Redesigning a minibinder for an LtfC/p132/Gp6 beta-sandwich protein

The target is an LtfC/p132/Gp6 beta-sandwich domain-containing protein from Actinomycetes.

Target sequence: MTDIRRPTPTGNLNLPTVGDFTVSYEFSDGSDFPSAAELYFLIGRASGPQTRWDFTINGGVATLKIESEAVAQVKPQTPFWLMLGDLSTSPSTELEILTGRVKKVNANG

Starting binder sequence: DFFESLDLADGLDDYQFPPNVSMREARREMRRLLERNMRRRARRLGIRDYRVERVYILRAGDRLIVFGSARIDGRRYVIEPFAVRIPRDDDDR

In silico complex, binder last:
């Protein structure tokens, strides 16, 4: 028997209408990510094609840069999930840490 | 150890930080509150060996996404993610 999980927090994925998308996450205390961690966006309806954007993790910092051509292909209101995976387990586990919809923002990015 | 998870957000969904809280202060306060909730749960369940291990805070717009790990009797659990609102001046009148 499995407890019902708490609903995933919601938010917007703010993508520029023009230009590259860049984002970085780090932990406020300087802690490293787990050694077998992965962090990535899944973008697209679960019933259809999804795009996966992987962060590059170096110690305590996860960075992502997506070129403008790929950013432009993502439509407004597309659902997304920010996923944290742990590859050290068998089977590997994945945690949804944020979900919501893409919002296109004016060109400052 | 991501197989099992804990919901430690009891009463924290409604928590509001003061304006201008730093990320360091927010993490310190969240860790304190998570430890309090863990102690309450441990007392109720008779658990002697427990701790909040790590607290991760990611900023997503006007929210902080809080998650992490804890240990109970040597076994690691994922602290289920939850959001806490941060007041920001861009919503002021």

All structures and outcomes here are computed predictions, and none has been measured in the lab.

1. Q: The starting binder has no reliable modelled position on the target. What does A60I, in its second strand, do? A: Predicted affinity increases, and this variant becomes the parent sequence. I60 rests against target Y25 and L98, probably reaching a hydrophobic patch that alanine is too short to fill.

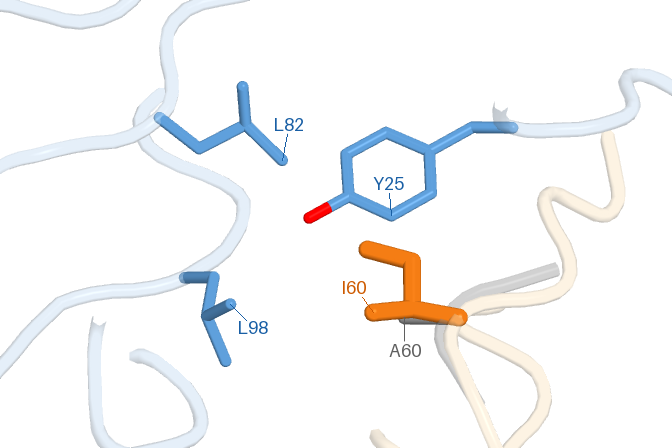
A60I near target Y25, L82 and L98, with the old binder laid onto the new pose (old side chain gray, new one orange, target residues blue). In every panel, a dashed line is a polar contact in that particular model; a bond that most other predictions lack is treated as absent in the text.

2. Q: Binder V78, in the fourth strand, touches target L95. How does V78T fare? A: The prediction is essentially unchanged, and valine stays. Threonine also meets L95, so its similar shape seems to suffice despite the added hydroxyl.

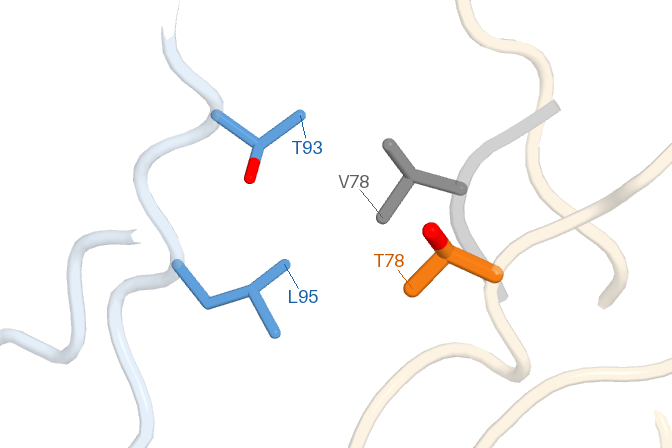
V78T beside target T93 and L95.

3. Q: Binder I60 lies against target Y25 and L98. What about its isomer, through I60L? A: The variant underperforms in silico and is dropped. Leucine reaches the same residues, so the contacts alone do not explain the difference; isoleucine's branching may suit the strand or the patch better.

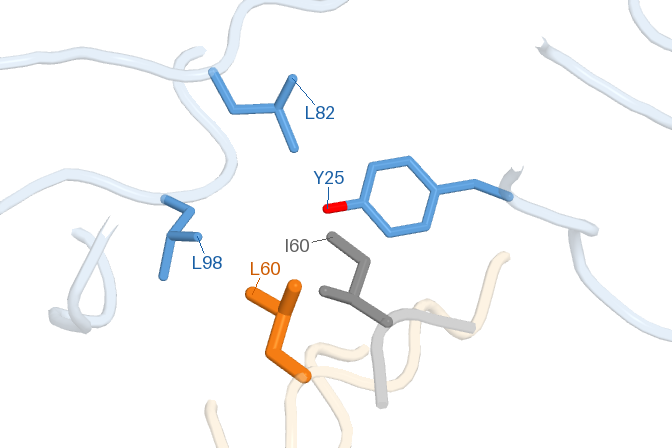
I60L with target Y25, L82 and L98.

4. Q: In the binder's third strand, I65 sits against target P9 and I97. What follows from I65A? A: The calculation strongly disfavors it, so I65 remains. The binder can no longer be placed with confidence, suggesting that the bulk of isoleucine helps anchor it.

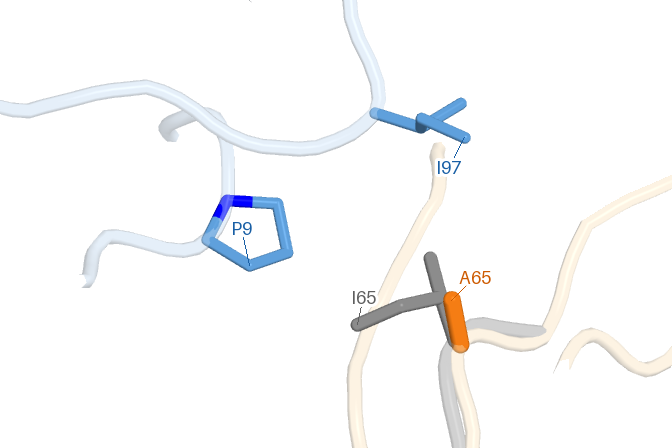
I65A near target P9 and I97, with the variant laid onto the earlier pose.

5. Q: Binder R27, in the first helix, touches target S28, while binder R59, in the second strand, grazes target Y25 and E26. What do R27L and R59V do together? A: Predicted affinity holds about level, and neither is kept. L27 meets target D29, V59 has no lasting contact, and binder F3 and M23 pick up target T93 and S28, respectively. Neither arginine appears essential, though opposing effects could cancel.

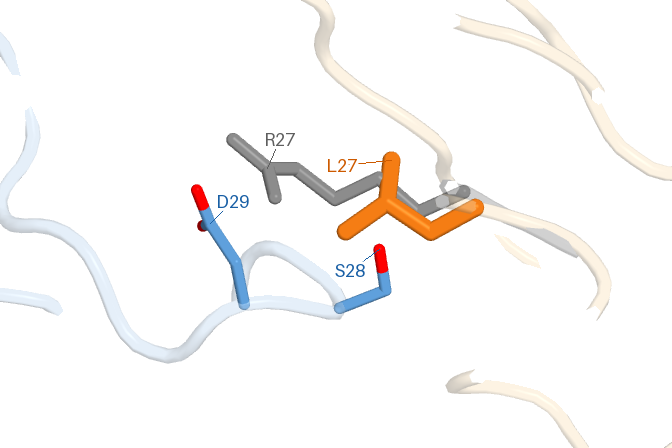
R27L near target S28 and D29, with the old binder laid onto the new pose.

6. Q: Binder L58, in the second strand, lies against target Y25 and F27. How does the model respond to L58N? A: It finds the variant far less likely to bind, and leucine stays. No dependable pose emerges, probably because a polar amide is a poor replacement for leucine against aromatic residues.

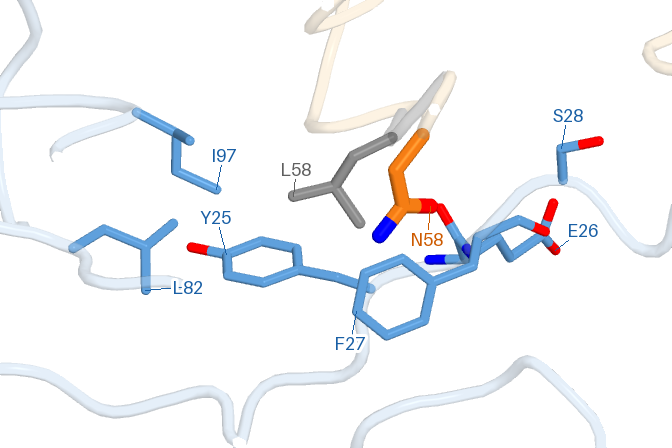
L58N near target Y25, E26, F27 and I97, with the variant laid onto the earlier pose.

7. Q: Binder loop residue E80 touches target R5 and R6 and hydrogen-bonds to the R6 backbone. What comes of E80Q? A: The variant is expected to be a stronger binder and becomes the parent sequence. Q80 keeps those contacts and adds a hydrogen bond to the backbone of target I4, plausibly because its amide can donate as well as accept. Elsewhere, binder E4 and S5 gain hydrogen bonds to the backbone of target M1 and D3, binder F3 meets target T93, and binder F82 leaves target R6.

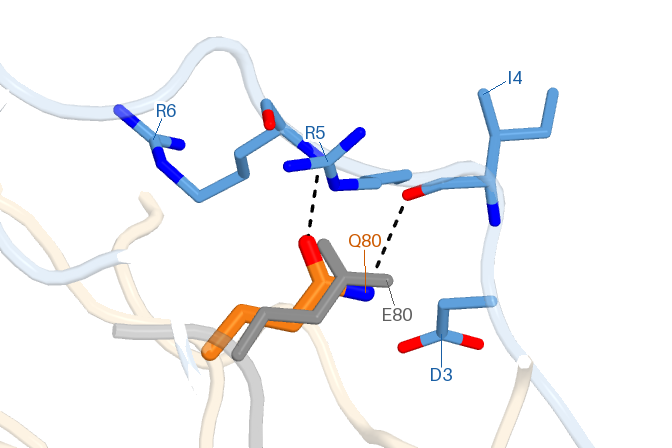
E80Q alongside target D3, I4, R5 and R6.

8. Q: Binder R27 now rests on target D29 and forms a salt bridge with it. What is the effect of R27H? A: The calculation favors it, and it is carried forward. H27 still touches D29 and hydrogen-bonds to target S28. That bond may be worth more here than a salt bridge from a long, flexible arginine.

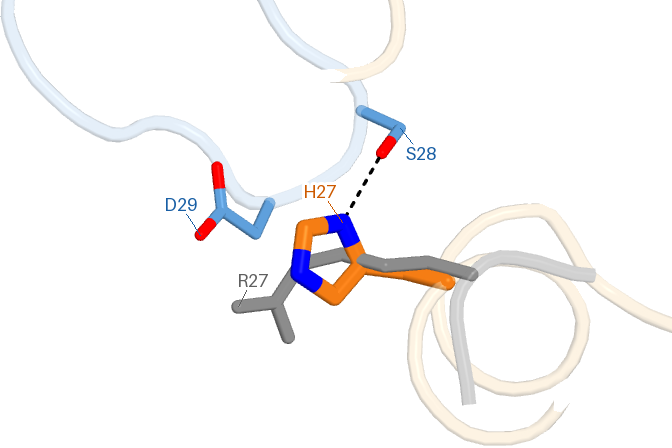
R27H beside target S28 and D29.

9. Q: Binder I57, in the second strand, touches target S28, and their backbones share a hydrogen bond; binder R63, in the third, bonds to the backbone of target T10. What happens with I57N plus R63Q? A: The pair outperforms in silico, and both join the parent sequence. The hydrogen bonds persist, position 57 loses its packing against S28, and binder L58 gains contact with target Y25. The strand may sit better, but neither substitution can be credited alone.

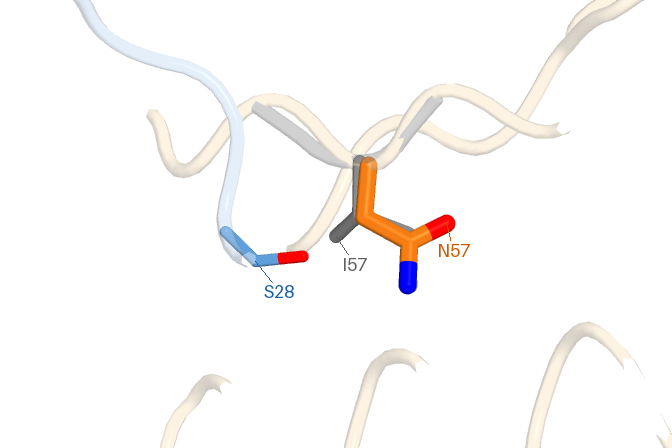
I57N next to target S28.

10. Q: Binder loop residue I47 just brushes target M1. Does I47V matter? A: Hardly, by the model, and the parent sequence stands. V47 makes no stable contact and binder L6 also leaves M1, suggesting that these particular contacts contribute little.

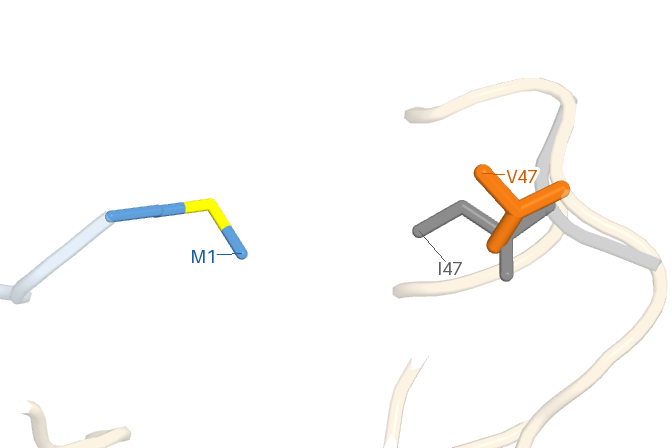
I47V near target M1.

11. Q: Binder Y56, in the second strand, lies against target F27 and P34, and binder F82, in the fifth, is back against target R6. How do Y56N and F82D fare together? A: Predicted affinity decreases sharply, and both are discarded. N56 keeps only F27, and D82 merely skims target P9. Binder D13 loses its salt bridge to target R6, while binder L58 and F67 lose target Y25 and F27, respectively. Lost aromatic surface is a likely cause, though the blame cannot be divided.

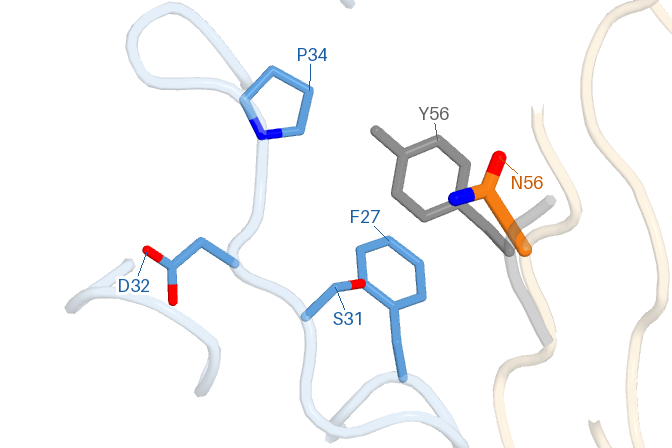
Y56N with target F27, S31, D32 and P34.

12. Q: Binder L58 now contacts target Y25, E26 and F27. What does L58D do? A: This variant is expected to be a much weaker binder and is set aside. D58 retains only Y25, and binder M23 and F82 lose target S28 and R6, respectively. Placing a negative charge against aromatic residues, close to acidic E26, is probably costly.

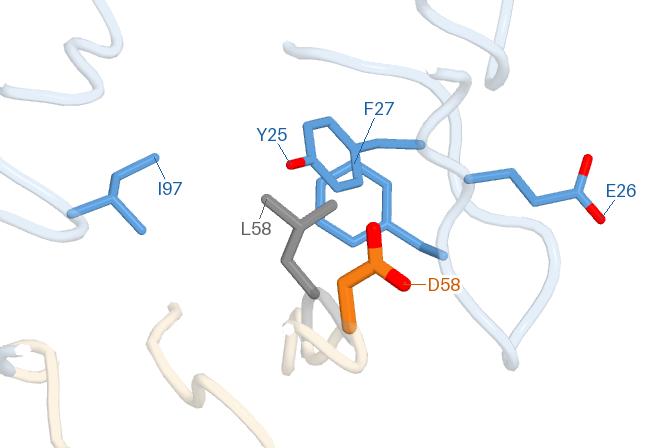
L58D among target Y25, E26, F27 and I97.

13. Q: Binder R41, in the first helix, forms a salt bridge with target D3. What is the result of R41M? A: It is disfavored by the calculation, so arginine stays. M41 has no persistent target contact, and hydrogen bonds vanish between binder E4 and target M1, and from binder S5 and D7 to target D3. The salt bridge may hold the target's N-terminal segment in place for these neighbors.

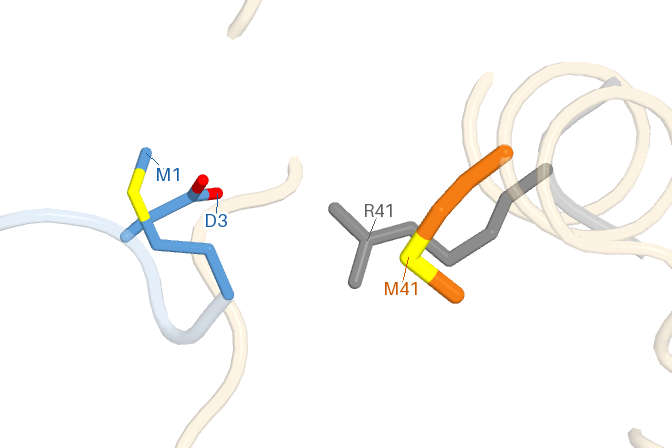
R41M near target M1 and D3.

14. Q: And if that same partner of target D3 takes the opposite charge, through R41E? A: Binding becomes less likely, by the model, and the substitution is not kept. E41 fails to engage the target, the hydrogen bonds from binder E4 and S5 again disappear, and binder D7 stops resting on D3. Since neutral methionine also falls short, the missing salt bridge is a simpler explanation than repulsion alone.

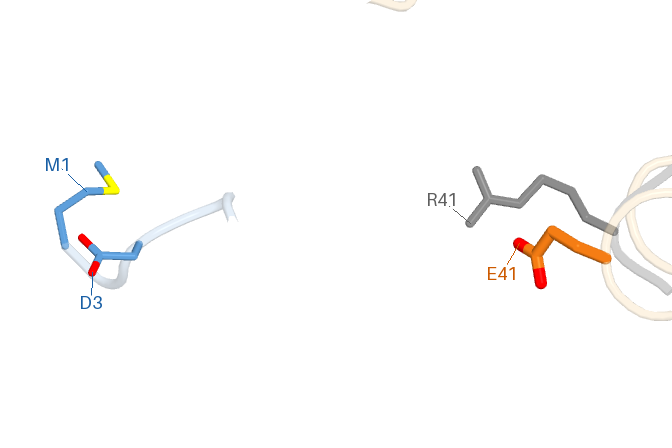
R41E near target M1 and D3.

15. Q: Binder H27 hydrogen-bonds to target S28 and touches target D29. How does H27R do in the current parent sequence? A: It underperforms in silico, and histidine is retained. Arginine touches D29 but lacks the bond to S28, supporting the idea that this bond gives histidine its advantage.

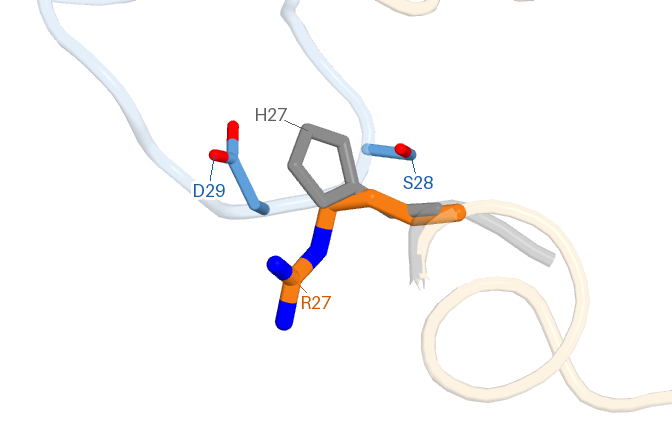
H27R beside target S28 and D29.

16. Q: Binder R59 makes glancing contact with target Y25 and E26. What does R59K change? A: The calculation shows no clear preference, so R59 remains. Lysine skims the same residues; together with the earlier valine variant, this suggests a tolerant position.

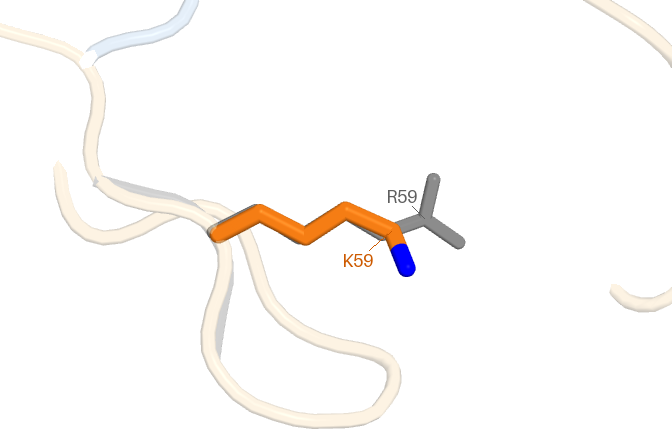
R59K, with no target residue close enough to be drawn.

17. Q: Binder L58 rests on target Y25, E26 and F27. What does L58N do now that H27, N57, Q63 and Q80 are in the binder? A: Predicted affinity again decreases steeply, and leucine is kept. This time a pose is found, but N58 touches only Y25. Binder M23 and I65 lose target S28 and I97, respectively, and binder N57 loses its backbone bond to S28. Leucine's hydrophobic packing appears to support the surrounding interface too.

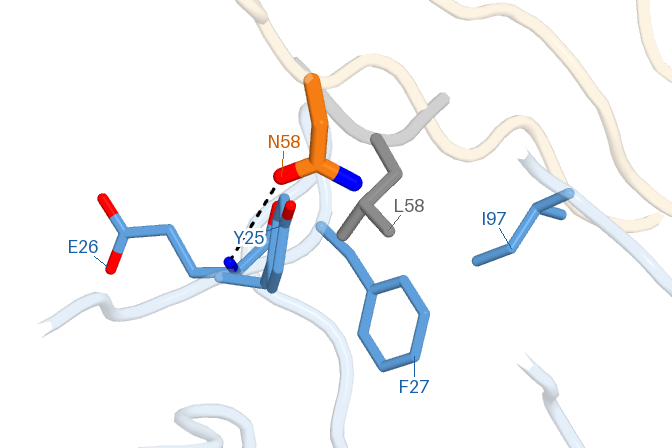
L58N among target Y25, E26, F27 and I97.

The best design overall carries R27H, I57N, A60I, R63Q and E80Q. It is expected to be a much stronger binder than the starting design, and its interface is modelled with confidence.

Final binder sequence: DFFESLDLADGLDDYQFPPNVSMREAHREMRRLLERNMRRRARRLGIRDYRVERVYNLRIGDQLIVFGSARIDGRRYVIQPFAVRIPRDDDDR

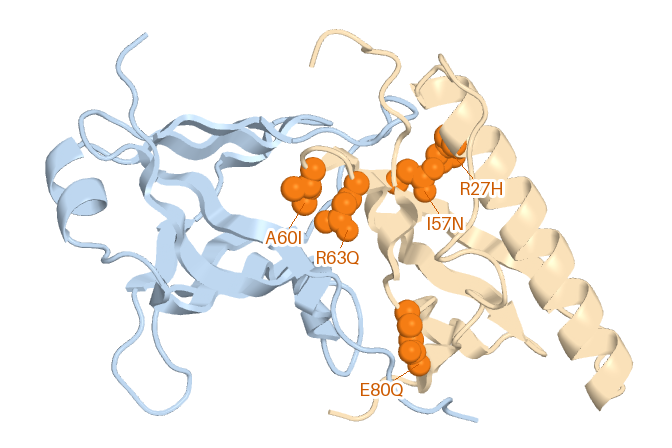
The final complex, with the target pale blue, the binder pale orange and side chains that differ from the start as orange spheres.

What does this target want from a binder? The predictions favor a hydrophobic strand face: binder L58 against target Y25 and F27, binder I60 against target Y25 and L98, and binder I65 against target P9 and I97. They also favor keeping the binder's aromatic Y56 and F82, although these were only changed together. Binder F67 meets target F27, L84, L95 and I97, but its importance is untested.

Around this face, the model prefers specific polar partners: histidine at binder position 27 for target S28, arginine at 41 for target D3, and glutamine at 80 for the backbone of target I4 and R6. Binder N57 and Q63 are favored as a pair, while binder positions 47, 59 and 78 tolerate similar side chains. The predictions argue against small polar or acidic residues at 58, alanine at 60 or 65, even leucine at 60, and removing the positive charge at 41.